# Tuning an antibody against a DUF3850 protein

The starting design is an antibody Fv that sits against a DUF3850 domain-containing protein from Erysipelotrichales.

Target sequence, possibly one domain of the protein: MCSLQVDSQYFDKICNGVINHLVVCKEEGIEQGDCVSLRKLGKTNISCVVKVEYVDCEGSGVDENYCILGVKRI

Starting design: VH: QVQLVQSGAEVKKPGSSVKVSCKASGGTFKIAMISWVRQAPGQGLEYLGYIIVFHGITRYNQKFKGRVTITADKSTSTAYMELSSLRSEDTAVYYCARGGTRKKDSGGFAYWGQGTMVTVSS VL: DVVMTQSPLSLPVTLGQPASISCRSSQSLLRSDGDNYLYWFQQRPGQSPRRLIYKGSNRSSGVPDRFSGSGSGTDFTLKISRVEAEDVGVYYCMQSLQLPRTFGQGTKLEIK

Numbering is sequential along each chain. Binder residues carry VH or VL, and unprefixed residues are the target's. CDR-H2 lies on the target's strands around L4, L22 and V23, CDR-H3 meets D63 and E64, and CDR-L3 faces E27. Every structure and outcome here is computed, with nothing measured in a lab.

## 1. VH M33I and VH F54L

Problem: VH M33 rests against C25 and N65, while VH F54 grazes Y10 and V23. Are these substitutions positive, negative or null for affinity?

Solution: Negative, the prediction says. No reliable binding arrangement emerges, so contacts cannot explain the loss.

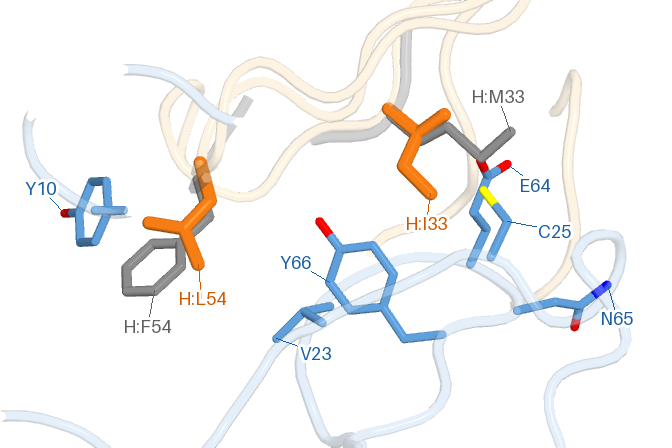
VH M33I and VH F54L near Y10, V23, C25 and N65, with old side chains gray, new ones orange and target residues blue. In every panel, a dashed line is a polar contact in that particular model; the text follows the consensus of the predictions, so the two can differ.

## 2. VH H55M

Problem: VH H55 touches Y10, L22 and V23 and hydrogen-bonds to the backbones of D7 and V23. Is binding worse or better with methionine?

Solution: Better, as modelled, and this becomes the current lead. Methionine keeps the packing and the D7 bond but gives up the V23 bond. A flexible nonpolar chain probably suits this hydrophobic patch.

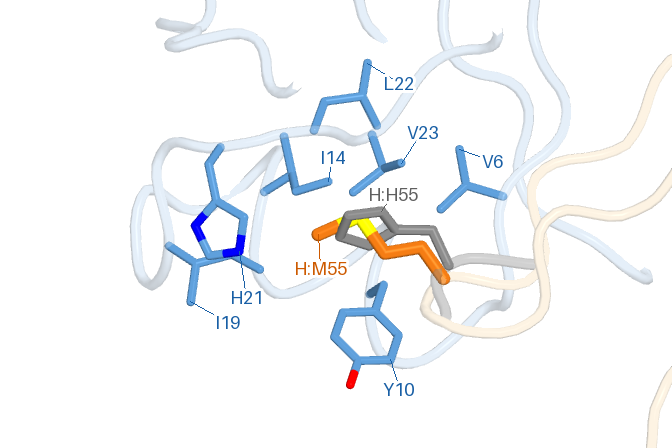
VH H55M beside Y10, L22 and V23.

## 3. VH M55S and VL R101K

Problem: VH M55 covers that patch, and VL R101 forms a salt bridge with E27. Is changing both good or bad for binding?

Solution: Very bad, by prediction, with no dependable placement on the target. Serine may be too small and polar, though this variant cannot separate the two effects.

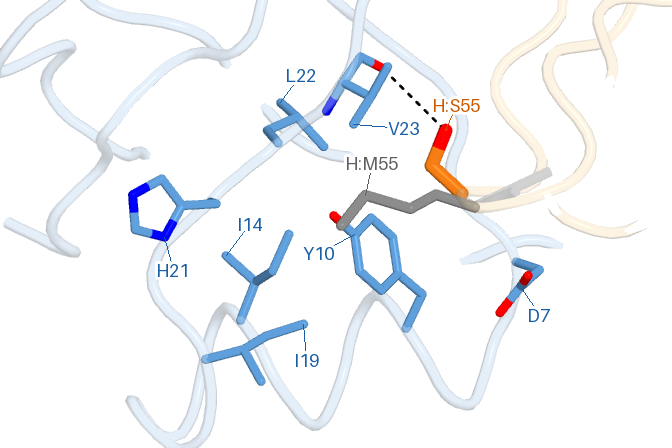
VH M55S with Y10, L22 and V23.

## 4. VH I57V and VL L97F

Problem: VH I57 lies against L4 and V6, and VL L97 only brushes E27. Does this variant at least match the current lead?

Solution: Yes, it far surpasses it in predicted binding, and both substitutions carry forward. Valine contacts L4 and V23, while phenylalanine stays peripheral. The smaller valine may seat CDR-H2 better, but neither change is tested alone.

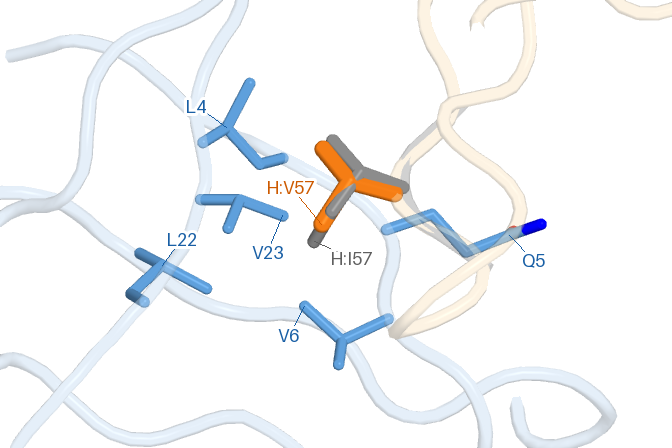
VH I57V among L4, V6 and V23.

## 5. VH R59F and VH R102M

Problem: VH R59 makes a salt bridge with E28, and VH R102 skims the target from G59 to V62. True or false: this pair favors binding.

Solution: False; it is predicted to disfavor binding strongly. Neither new residue holds a steady contact. Losing the charge partner of E28 is a plausible cause.

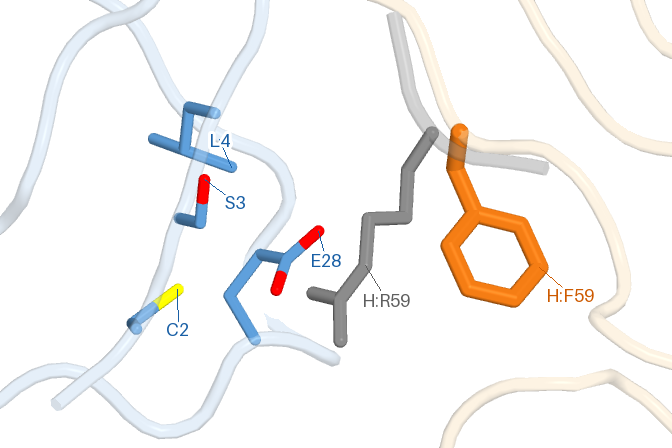
VH R59F near L4 and E28.

## 6. VL R101K

Problem: VL R101 pairs with the charge of E27. Briefly, what does lysine alone do to binding?

Solution: Impairs it, in the model. Lysine keeps the salt bridge, but CDR-H3 loses backbone bonds to E64 and N65. Arginine's reach and shape may matter beyond its charge.

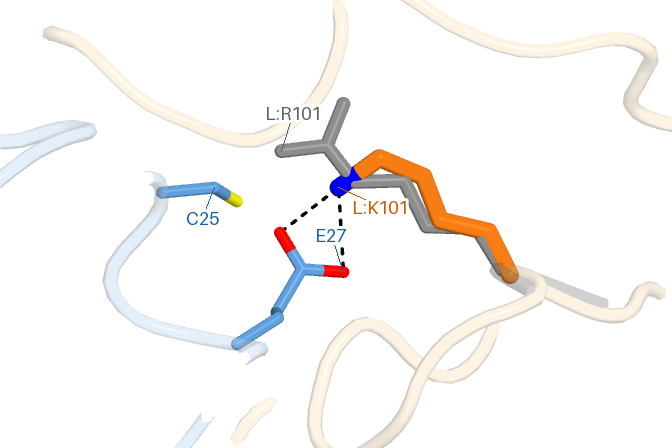
VL R101K beside C25 and E27.

## 7. VH M33T and VH T58H

Problem: VH M33 contacts C25 and N65, and VH T58 hydrogen-bonds to Q5. How does this pair rate for affinity?

Solution: Strongly negative, as computed. Histidine keeps the Q5 bonds, while threonine touches Y66 instead of methionine's partners. It may be too short to reach them.

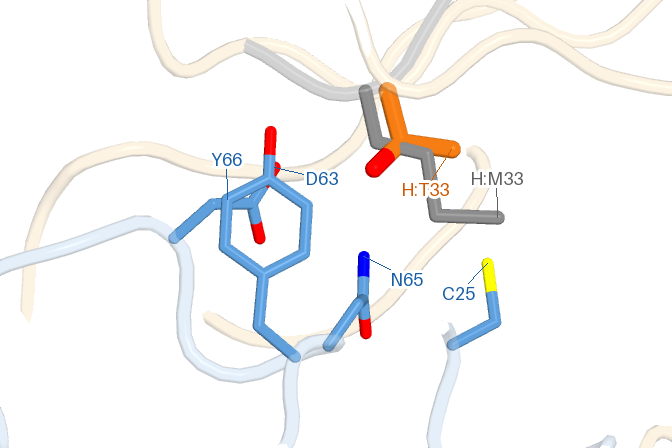
VH M33T with C25, N65 and Y66.

## 8. VH G107N and VL L99F

Problem: The VH G107 backbone bonds to E64, and VL L99 leans on E27 and E28. Does binding get worse or better?

Solution: Worse, by prediction. Phenylalanine gains a backbone bond to E27, but asparagine loses the E64 bond and scarcely reaches N65. The loop may need glycine's flexibility.

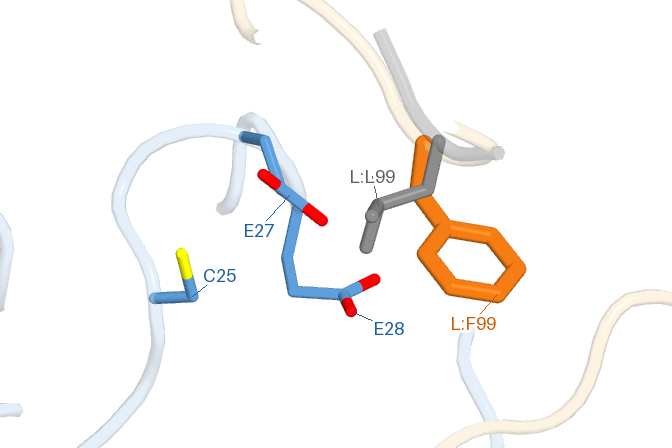
VL L99F beside E27 and E28.

## 9. VL S96T and VL F97V

Problem: VL S96 sits against E27, which VL F97 just grazes. Are these substitutions good or bad for binding?

Solution: Neither; predicted binding is about the same, and the current lead stays. Both new residues touch E27 lightly, suggesting that the ring at VL 97 is dispensable.

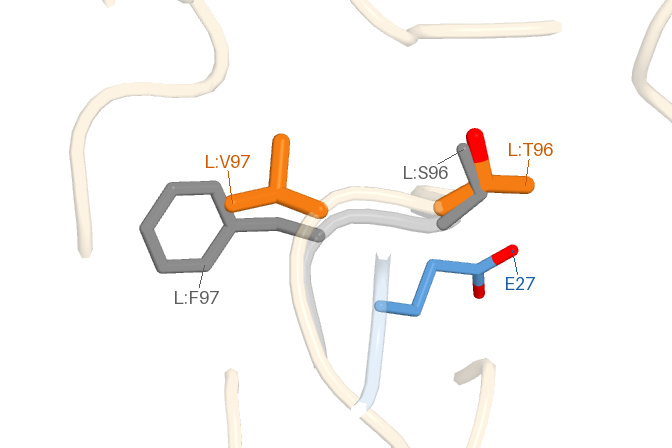
VL S96T and VL F97V near E27.

## 10. VH M55H

Problem: VH M55 now nestles against Y10, H21, L22 and V23. Is a variant with histidine restored at least as good as the current lead?

Solution: No, its modelled binding falls far short. Histidine regains the hydrogen bond to V23 but loses packing against it. Nonpolar contact seems worth more here than that bond.

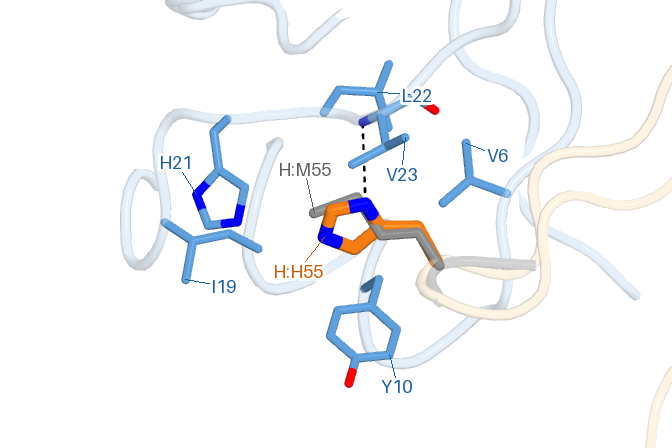
VH M55H among Y10, H21, L22 and V23.

## 11. VH G56I and VH S106K

Problem: VH G56 lightly touches Q5, V6 and D7, and VH S106 brushes E64. True or false: these larger residues favor binding.

Solution: False; they are expected to weaken it. Isoleucine adds packing and a backbone bond with D7, and lysine settles against E64. These contacts do not explain the decline.

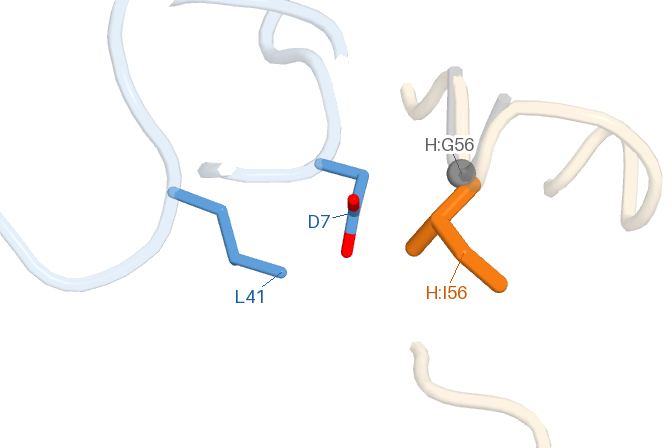
VH G56I near D7 and L41.

## 12. VH G107E and VL S96Y

Problem: VH G107 bonds to E64 through its backbone, and VL S96 contacts E27. In short, what happens to binding?

Solution: It is predicted to suffer. Glutamate loses the bond and puts a negative charge beside E64, probably causing repulsion. Tyrosine makes only glancing contact with E27 and N65.

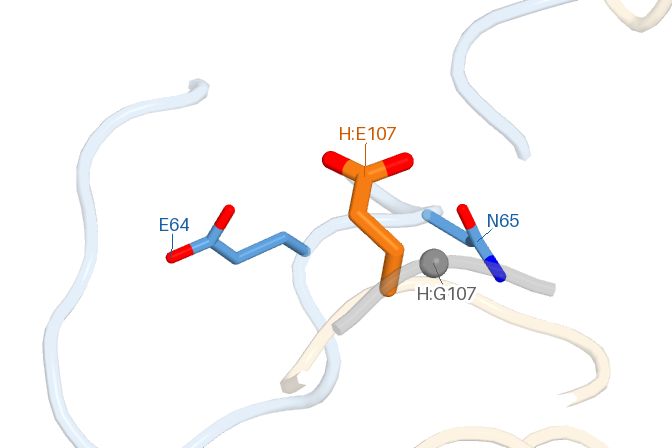
VH G107E beside E64 and N65.

## 13. VH M33Y and VL F97H

Problem: VH M33 rests on C25 and N65, while VL F97 skims E27. Positive, negative or null for affinity?

Solution: Negative, in the model. Tyrosine keeps both partners and adds bonds to E27 and Y66, and histidine remains marginal. CDR-H3 backbone bonds rearrange, so accommodating the bulkier tyrosine may have a cost.

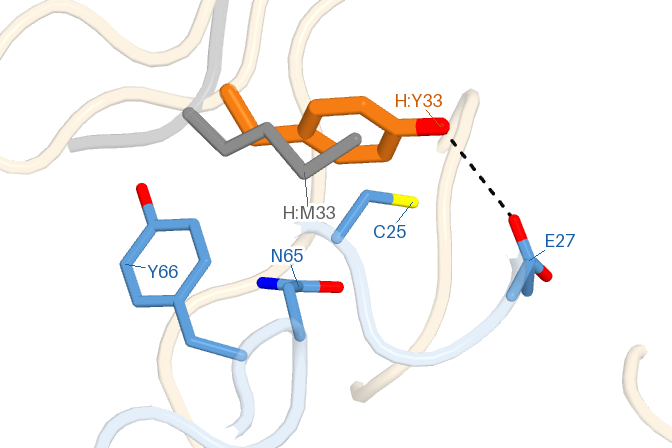
VH M33Y with C25, E27, N65 and Y66.

## 14. VH T58S and VL L99I

Problem: VH T58 bonds to Q5 through backbone and side chain, and VL L99 touches E27 and E28. Is binding worse or better with this pair?

Solution: Better, as predicted, making this the current lead. Serine keeps both bonds, while isoleucine only grazes E28. New hydrogen bonds link VH Y60 to Q5 and VL R31 to E27, and VH G107 switches from E64 to N65. A small repositioning may underlie the gain.

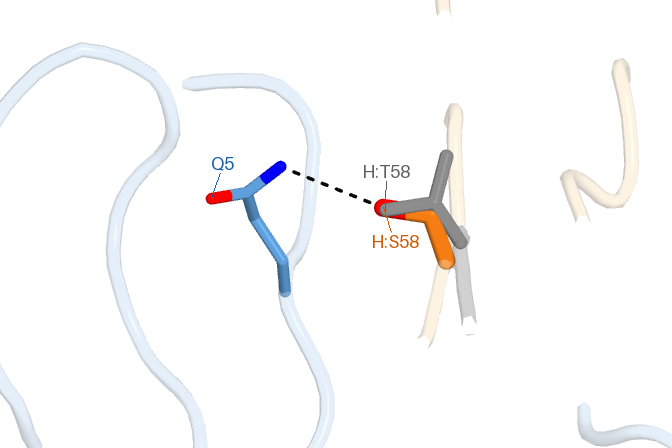
VH T58S beside Q5.

## 15. VH M55N and VH S58T

Problem: VH M55 covers Y10, L22 and V23 and pairs with the D7 backbone, while VH S58 bonds to Q5. Good or bad for binding?

Solution: Very bad, as computed. Asparagine touches Y10 and bonds to the V23 backbone, but loses the D7 bond and the other packing. Threonine keeps only its backbone bond. A polar residue again seems ill suited to the hydrophobic patch.

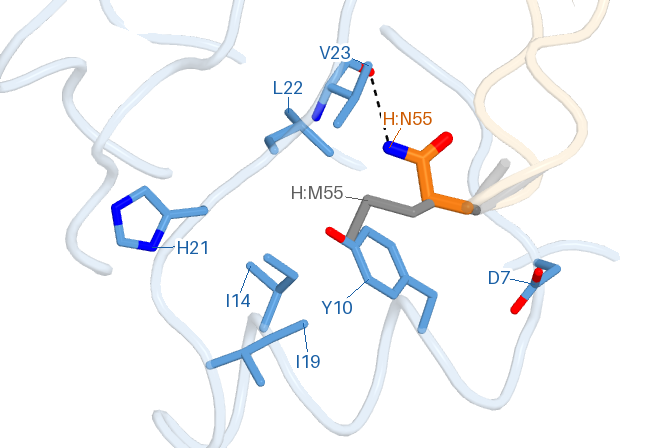
VH M55N near D7, Y10, L22 and V23.

## 16. VH S58T

Problem: VH S58 holds Q5 through backbone and side chain. With only threonine restored, does the variant match the current lead?

Solution: No, predicted binding falls short. Threonine keeps both bonds, but those from VH Y60 to Q5 and VH G100 to N65 disappear. Its extra methyl group may disturb the fit.

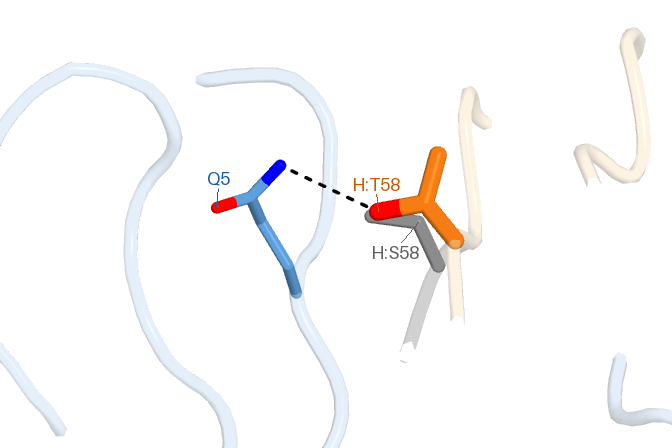
VH S58T beside Q5.

## 17. VL R31Y

Problem: VL R31 hydrogen-bonds to the E27 backbone. True or false: tyrosine here favors binding.

Solution: False; the model has it weakening binding. Tyrosine lies against K26 instead, and CDR-H3 loses backbone bonds to N65. The arginine's bond may help orient the Fv.

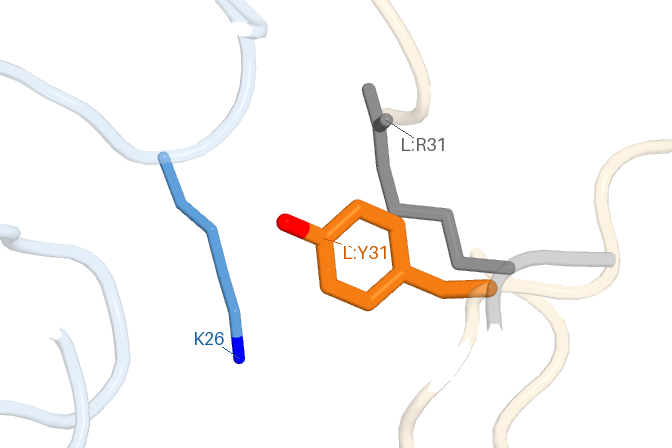
VL R31Y near K26, with the old binder laid onto the new pose.

## What this target wants

The best design overall is variant 14, predicted to bind far better than the start. It carries VH H55M, VH I57V, VH T58S, VL L97F and VL L99I.

Final design: VH: QVQLVQSGAEVKKPGSSVKVSCKASGGTFKIAMISWVRQAPGQGLEYLGYIIVFMGVSRYNQKFKGRVTITADKSTSTAYMELSSLRSEDTAVYYCARGGTRKKDSGGFAYWGQGTMVTVSS VL: DVVMTQSPLSLPVTLGQPASISCRSSQSLLRSDGDNYLYWFQQRPGQSPRRLIYKGSNRSSGVPDRFSGSGSGTDFTLKISRVEAEDVGVYYCMQSFQIPRTFGQGTKLEIK

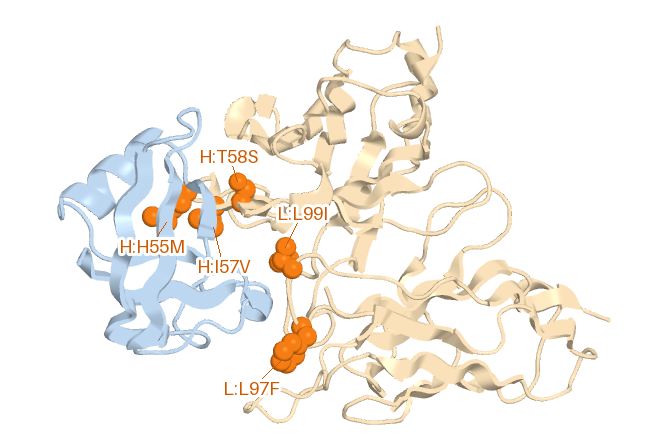
The final complex, with the target pale blue, the binder pale orange and side chains that differ from the start as orange spheres.

The predictions favor a nonpolar CDR-H2 face on the target's strands, with VH I52, VH F54, VH M55 and VH V57 gathered around V23. Single substitutions most clearly support methionine over histidine at VH 55, and serine over threonine at VH 58, beside Q5.

Around the acidic E27 and E28, they favor arginine at VL 31 and VL 101, and probably at VH 59. Paired substitutions also suggest keeping methionine at VH 33, against C25 and N65, and glycine at VH 107, where the backbone makes the contact.

The predictions argue against polar residues at VH 55, negative charge near E64, and bulk added simply to gain contacts, since several variants make new contacts yet fare worse.